Antibody replacements at the surface of an SH3 domain-containing protein

The target is an SH3 domain-containing protein from Gammaproteobacteria, possibly a single domain of it. The site spans several strands and loops, with acidic residues beside aromatic ones.

Target sequence: MQFLVINPHSSQYPNPIQFNAGEQVSLGVEDTEFPGWVRTTTGDGNQGWAPKSYFRVENGEAIALCDYSARELDTQVGEHLTLKQSLLGWGWVENAQGERGWVPLNTLKMAG

Starting antibody Fv: VH: QITLKESGPTLVKPTQTLTLTCTVSGFSLTSAGIHWIRQPPGKALEWLGVIYTTGSTEYNAAFMSRLTITKDNSKNQVVLTMNNMDPVDTATYYCARLPGPRREEYYWGQGTLVTVSS VL: DIQMTQSPSSLSASVGDRVTITCKASQDISAFIAWYQQKPGKAPKLLIYDNSKLQTGVPDRFSGSGYGTDFTFTISSLQPEDIATYFCQQEKSYPLTFGQGTKLEIK

The predicted pose of the binder on its target:
Amino acid sequence: MQFLVINPHSSQYPNPIQFNAGEQVSLGVEDTEFPGWVRTTTGDGNQGWAPKSYFRVENGEAIALCDYSARELDTQVGEHLTLKQSLLGWGWVENAQGERGWVPLNTLKMAG
Amino acid sequence: QITLKESGPTLVKPTQTLTLTCTVSGFSLTSAGIHWIRQPPGKALEWLGVIYTTGSTEYNAAFMSRLTITKDNSKNQVVLTMNNMDPVDTATYYCARLPGPRREEYYWGQGTLVTVSS
Amino acid sequence: DIQMTQSPSSLSASVGDRVTITCKASQDISAFIAWYQQKPGKAPKLLIYDNSKLQTGVPDRFSGSGYGTDFTFTISSLQPEDIATYFCQQEKSYPLTFGQGTKLEIK
């Protein structure tokens, strides 16, 4: 499904977190703008945000249920993006160059 | 420009109810949660609570028996109500939008000093 | 609740000195820590988030490090405009909690 960028997005995470299923992470507070996203520290000490539904908690430890990348996509107004997945106010999108990443859905509008 | 501004009484008598209003500009309360944080003179900041974009709240257990946070999205206002004020509640009260996934979206109000004395 | 304990409570240093402030968390907070600067009569200003990342517009003489319970904030070369109180803040769990602050003065 095609969307039009109506507000630009600039990533604040040049080294986004990523993890594979089965990895242990640490979880912090839930985001108050996008409920369902939690602060996440991966085993290398890097920090980012991930959906809390991607984890199960066993014995006080959070274990990843799936592979995930927190990569965000930089966008410009007027750009057309293909939405691959929407989750908790964010969209996993692909640009014309085939690059993929998260953008806030509120920066997008359905293209005609 | 994004701003938050606290307003309300600066002097409250013991046992009275404090009502403070945080008026936001430059963003919608449907796009950010708002925290209330206070600082007694010369002491550490104390987190009071937060209201999420959804209207759900989290409160510091130390205050939750007398604390209520509400909002009106159409008026861009978040309201702190604290019952049964005591001189130990004298502090500068801040509303704040704290960092989330969009870290550039962080802002504190200027704060308002509330003195509780007879 | 997670208690954040800073040391020292006050510090006096000369321009150009390296300044180090520590925070200790009462529980493991992994790297869920931020550092703030507060000048008299002003709201706190965020300097360091995610333990070690500089907020936009913050000079690179400020840095943070640590993991678990022991965290360090450093000013590599103190400048006159750095006179302020500095705090840590944990983001592991609610209630959010803050260090009591370190008052930094110039000799």

All structures and binding effects here come from computation, and none was measured in a laboratory. Numbering is sequential along each chain. Antibody residues are marked heavy or light, and unmarked residues belong to the target. Each design is made from, and compared with, the best so far, called the reference.

What does light A31T/K92Q/Y94P do to the starting antibody? Computed binding goes down. In the reference, the light A31 backbone hydrogen-bonds to Q47, light K92 bonds to the L27 backbone, and light Y94 rests against V29. The new design cannot be placed reliably, and no single replacement can be blamed.

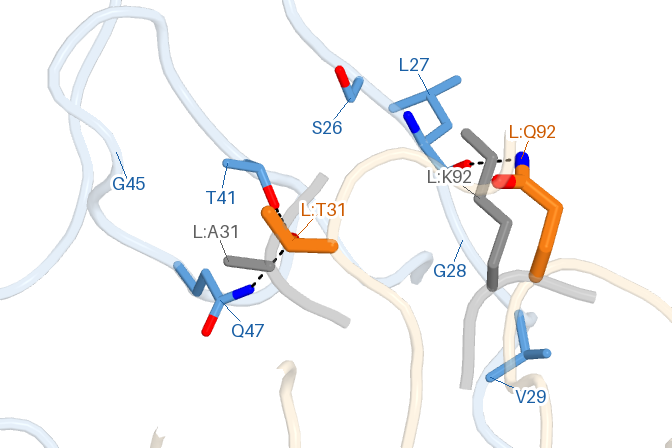
Light K92Q/A31T near target L27, V29 and Q47, with old side chains gray, new ones orange and target residues blue. Dashes in these pictures mark polar contacts in a single prediction; the description keeps to bonds found in a majority of the models.

How does light Y94R fare? It is predicted to stabilize the complex and becomes the reference. Arginine keeps tyrosine's contact with V29 and adds a hydrogen bond to the E30 backbone, a plausible source of the gain. Elsewhere, the heavy G100 backbone bonds to Y13, while heavy R102 leaves W90.

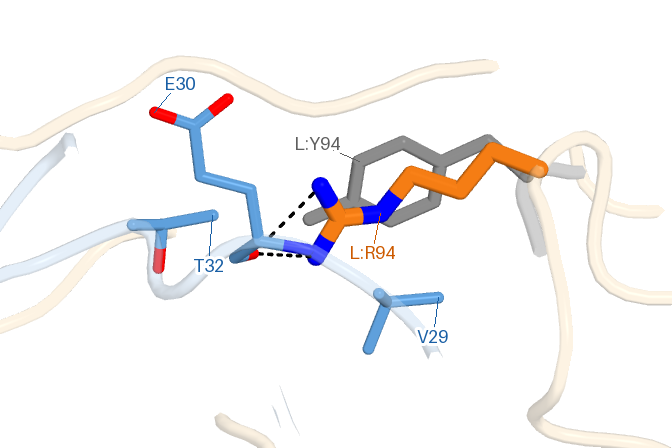
Light Y94R beside target V29, E30 and T32.

What follows from light A31Y? Computed binding is essentially unchanged, so the reference stays. A backbone hydrogen bond to Q47 gives way to packing against T41 and G45. Target R39 gains a salt bridge with heavy E104 but also a like-charged neighbor, light K53, so the effects may cancel.

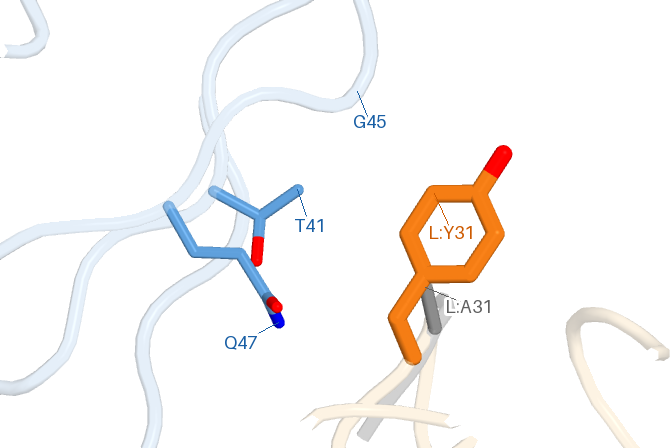
Light A31Y with target T41, G45 and Q47.

What is the effect of heavy G33L/G100L/P101G? It is predicted to diminish binding sharply. The two glycines made backbone hydrogen bonds to T32 and Y13, respectively, and the proline lay against D31, F34 and W49. No dependable arrangement emerges afterward, perhaps because of added bulk or altered loop flexibility.

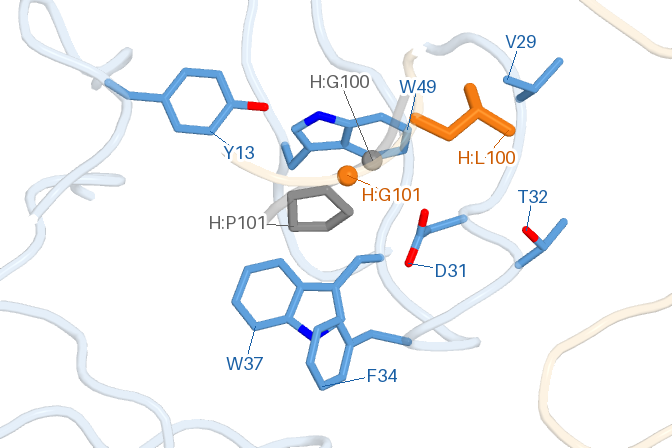
Heavy P101G/G100L laid onto the earlier design's pose, near target Y13, D31, F34 and W49.

How does heavy G33I with light F32Y/K53S compare? It is far inferior by the score, and its placement is uncertain. Light F32 had fitted against S26 through G28, R39 through T41, and Q47, whereas light K53 only grazed N46. Crowding at light 32 or heavy 33 is possible, but neither is isolated.

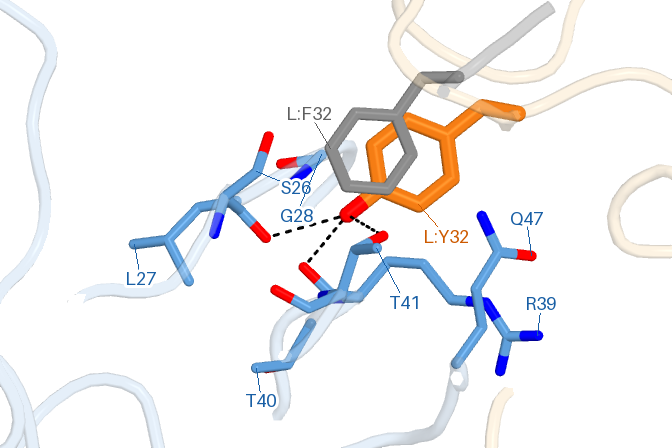
Light F32Y among target S26, L27, G28, R39 and Q47.

What happens with heavy T57A? Computed binding holds level, and the reference is kept. Neither threonine nor alanine touches the target steadily. Some light-chain contacts disappear, including backbone bonds to Q47 and V29, without an evident cost.

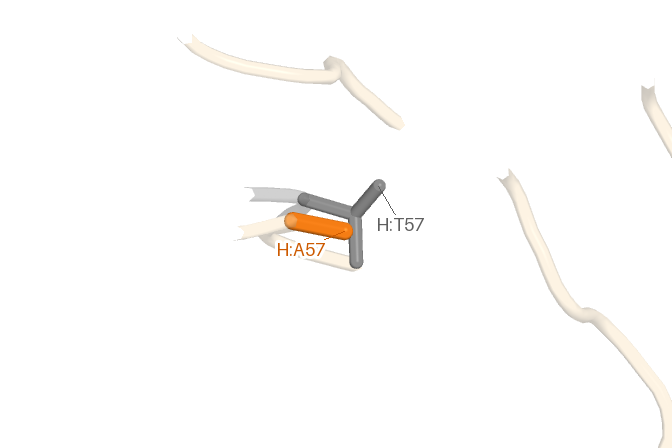
Heavy T57A, with no target residue close enough to draw.

And heavy T53D? It is predicted to destabilize the complex greatly. Threonine packed against E33 and hydrogen-bonded to the backbone of T32 and E33. The aspartate design has no trustworthy pose, but a negative charge beside this acidic loop is a likely difficulty.

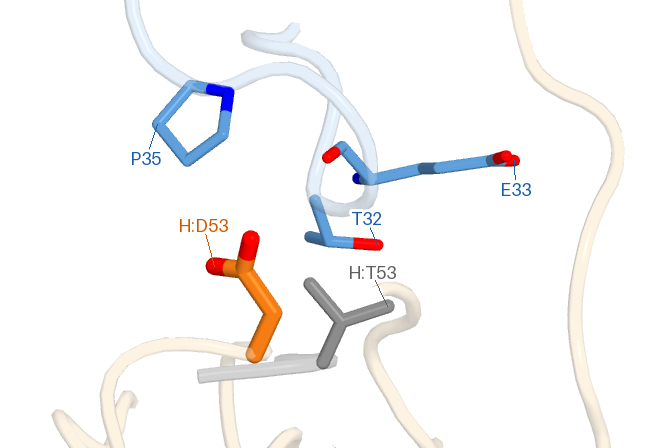
Heavy T53D near target T32, E33 and P35.

What comes of heavy S31R/E104W with light K92L? Computed binding goes down steeply. Previously, heavy S31 brushed E33, heavy E104 leaned on Y13, and light K92 bonded to the backbone of L27 and V29. Without a reliable new structure, the contacts cannot identify the cause.

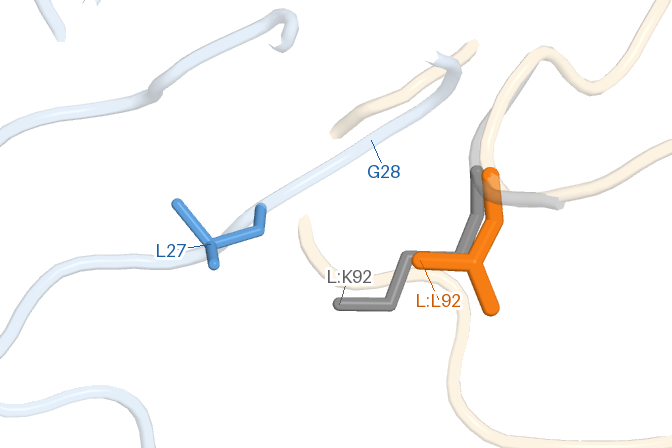
Light K92L beside target L27 and G28.

Where does heavy Y52H stand? It is inferior by the score. Tyrosine covered both T32 and P35, while the smaller, more polar histidine reaches only T32. Losing the ring's contact with proline may outweigh a new hydrogen bond between light S30 and target S26.

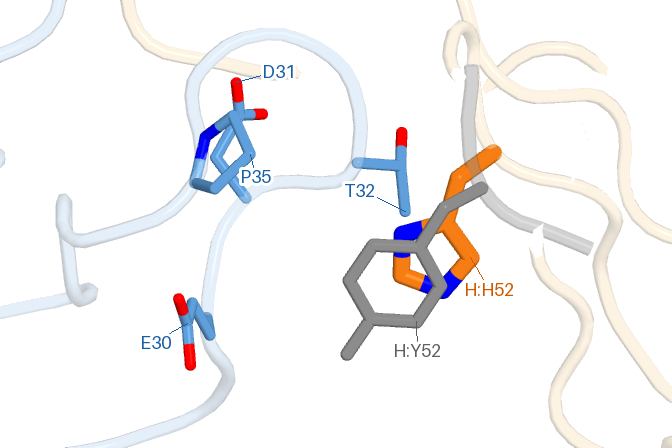
Heavy Y52H with target E30, D31, T32 and P35.

What does heavy Y52F/P101R/R102L do? It is predicted to boost binding greatly and becomes the reference. Phenylalanine retains T32 and P35 without the hydroxyl. Heavy R101 keeps proline's packing partners, extends to W37 and W90, forms a salt bridge with E72, and bonds through its backbone to D31 and E33. A long, positive side chain seems well suited to this aromatic and acidic patch.

Heavy L102 trades the old arginine's salt bridge with E33 for a backbone hydrogen bond and lies against W90, while heavy R97 now pairs with E33. The credit belongs to the three replacements together.

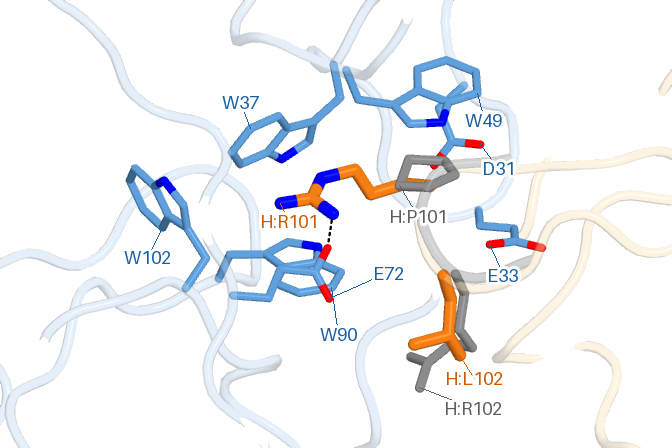
Heavy P101R/R102L among target D31, E33, W37, W49, E72 and W90.

How does heavy V50I/F52I/R101Y turn out? Computed binding goes far down. Both isoleucines touch T32, but heavy 52 loses P35. Tyrosine at heavy 101 preserves the aromatic packing yet lacks the E72 salt bridge and the backbone bond to E33. Charge may therefore matter here, although its effect is not isolated.

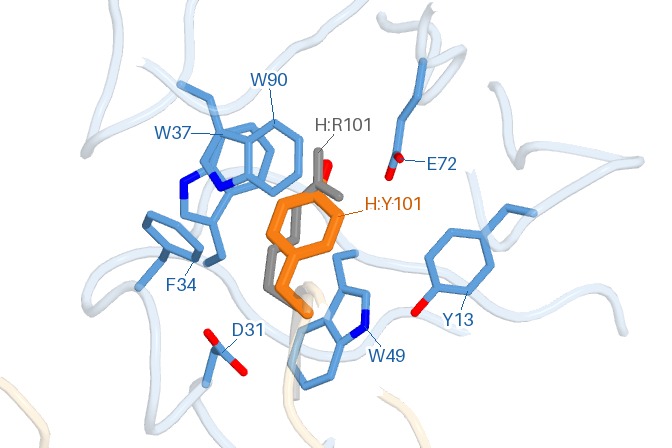
Heavy R101Y near target Y13, F34, W37, W49, E72 and W90.

What about heavy T53M/R103S with light F32L? This design is predicted to destabilize the complex. Methionine keeps the backbone-to-backbone bond with T32 but cannot supply threonine's hydroxyl bonds. Leucine retains R39 and touches Q47, losing phenylalanine's coverage of S26 through G28. Either loss could contribute, while heavy 103 hardly meets the target before or after.

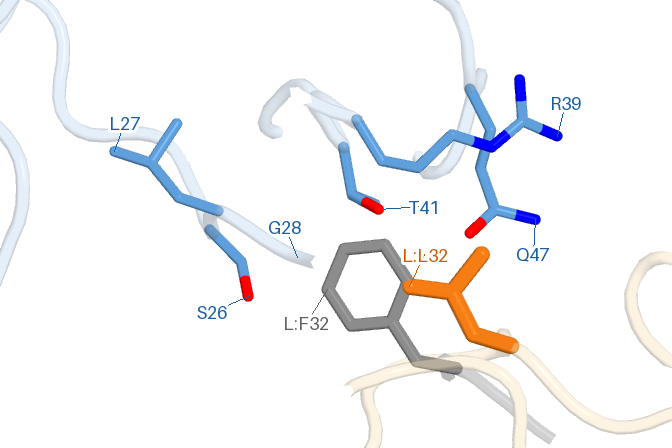
Light F32L with target S26, L27, G28, R39 and Q47.

What results from heavy G33N? It is far inferior by the score and yields no convincing pose. Glycine only skimmed T32 and E33, so lost contacts explain little. Since the designs with leucine and isoleucine here also fared badly, the position may need glycine's small size or backbone freedom.

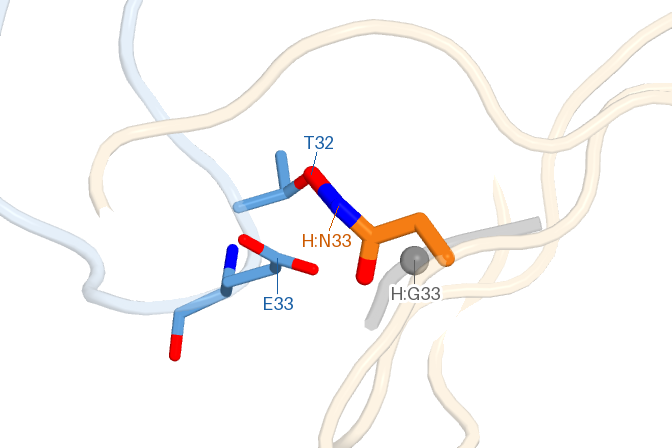
Heavy G33N beside target T32 and E33.

How does heavy V50L/L102W with light E91I perform? It is predicted to diminish binding. Heavy 50 still meets T32, and light 91 remains marginal. Tryptophan keeps the contacts with E33 and W90 and adds F34, P104, N106 and T107 of the target. This broader interface does not explain the decline.

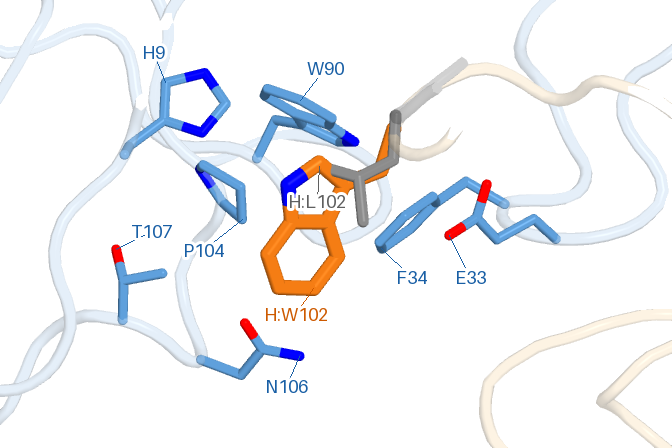
Heavy L102W among target E33, F34, W90, P104, N106 and T107.

What does heavy E104P change? Computed binding goes up, and the replacement is kept. Glutamate hydrogen-bonded to Y13 and formed a salt bridge with R39. Proline gives up both bonds and nestles against Q12 and Y13. Heavy R103 now engages those residues too, and heavy L102 reaches F34, suggesting that proline's rigid ring favors a better-fitting loop shape.

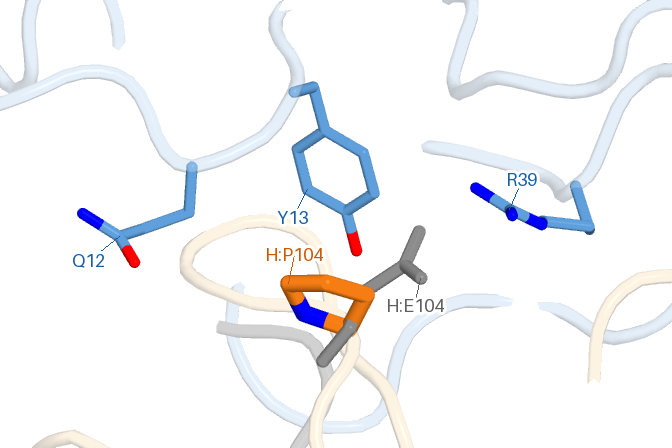
Heavy E104P near target Q12, Y13 and R39.

The best design overall carries heavy Y52F/P101R/R102L/E104P and light Y94R. It is far superior to the start by the score, and its interface is predicted with confidence.

Final sequence: VH: QITLKESGPTLVKPTQTLTLTCTVSGFSLTSAGIHWIRQPPGKALEWLGVIFTTGSTEYNAAFMSRLTITKDNSKNQVVLTMNNMDPVDTATYYCARLPGRLRPEYYWGQGTLVTVSS VL: DIQMTQSPSSLSASVGDRVTITCKASQDISAFIAWYQQKPGKAPKLLIYDNSKLQTGVPDRFSGSGYGTDFTFTISSLQPEDIATYFCQQEKSRPLTFGQGTKLEIK

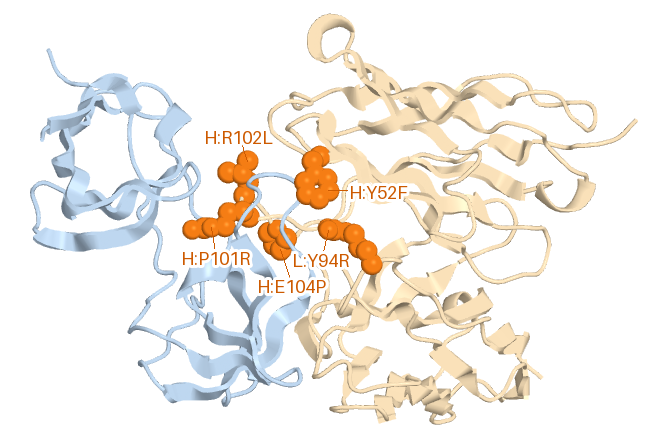
The final complex, with target pale blue, antibody pale orange and side chains that differ from the start as orange spheres.

The predictions favor a heavy CDR3 loop with arginine at 101 reaching E72 among the tryptophans, leucine at 102 against F34 and W90, and proline at 104 beside Q12 and Y13, although the first two arrived only as part of a group. Along the acidic loop, they favor a six-membered aromatic ring at heavy 52, threonine's hydrogen bonds at heavy 53, and arginine at light 94. On the strands, the favored design keeps light F32 across S26 through G28 and light D50 paired with R39.

The predictions argue against replacing glycine at heavy 33, placing aspartate at heavy 53, or giving up the contact between heavy 52 and target P35. A larger side chain that touches more of this target does not necessarily improve computed binding.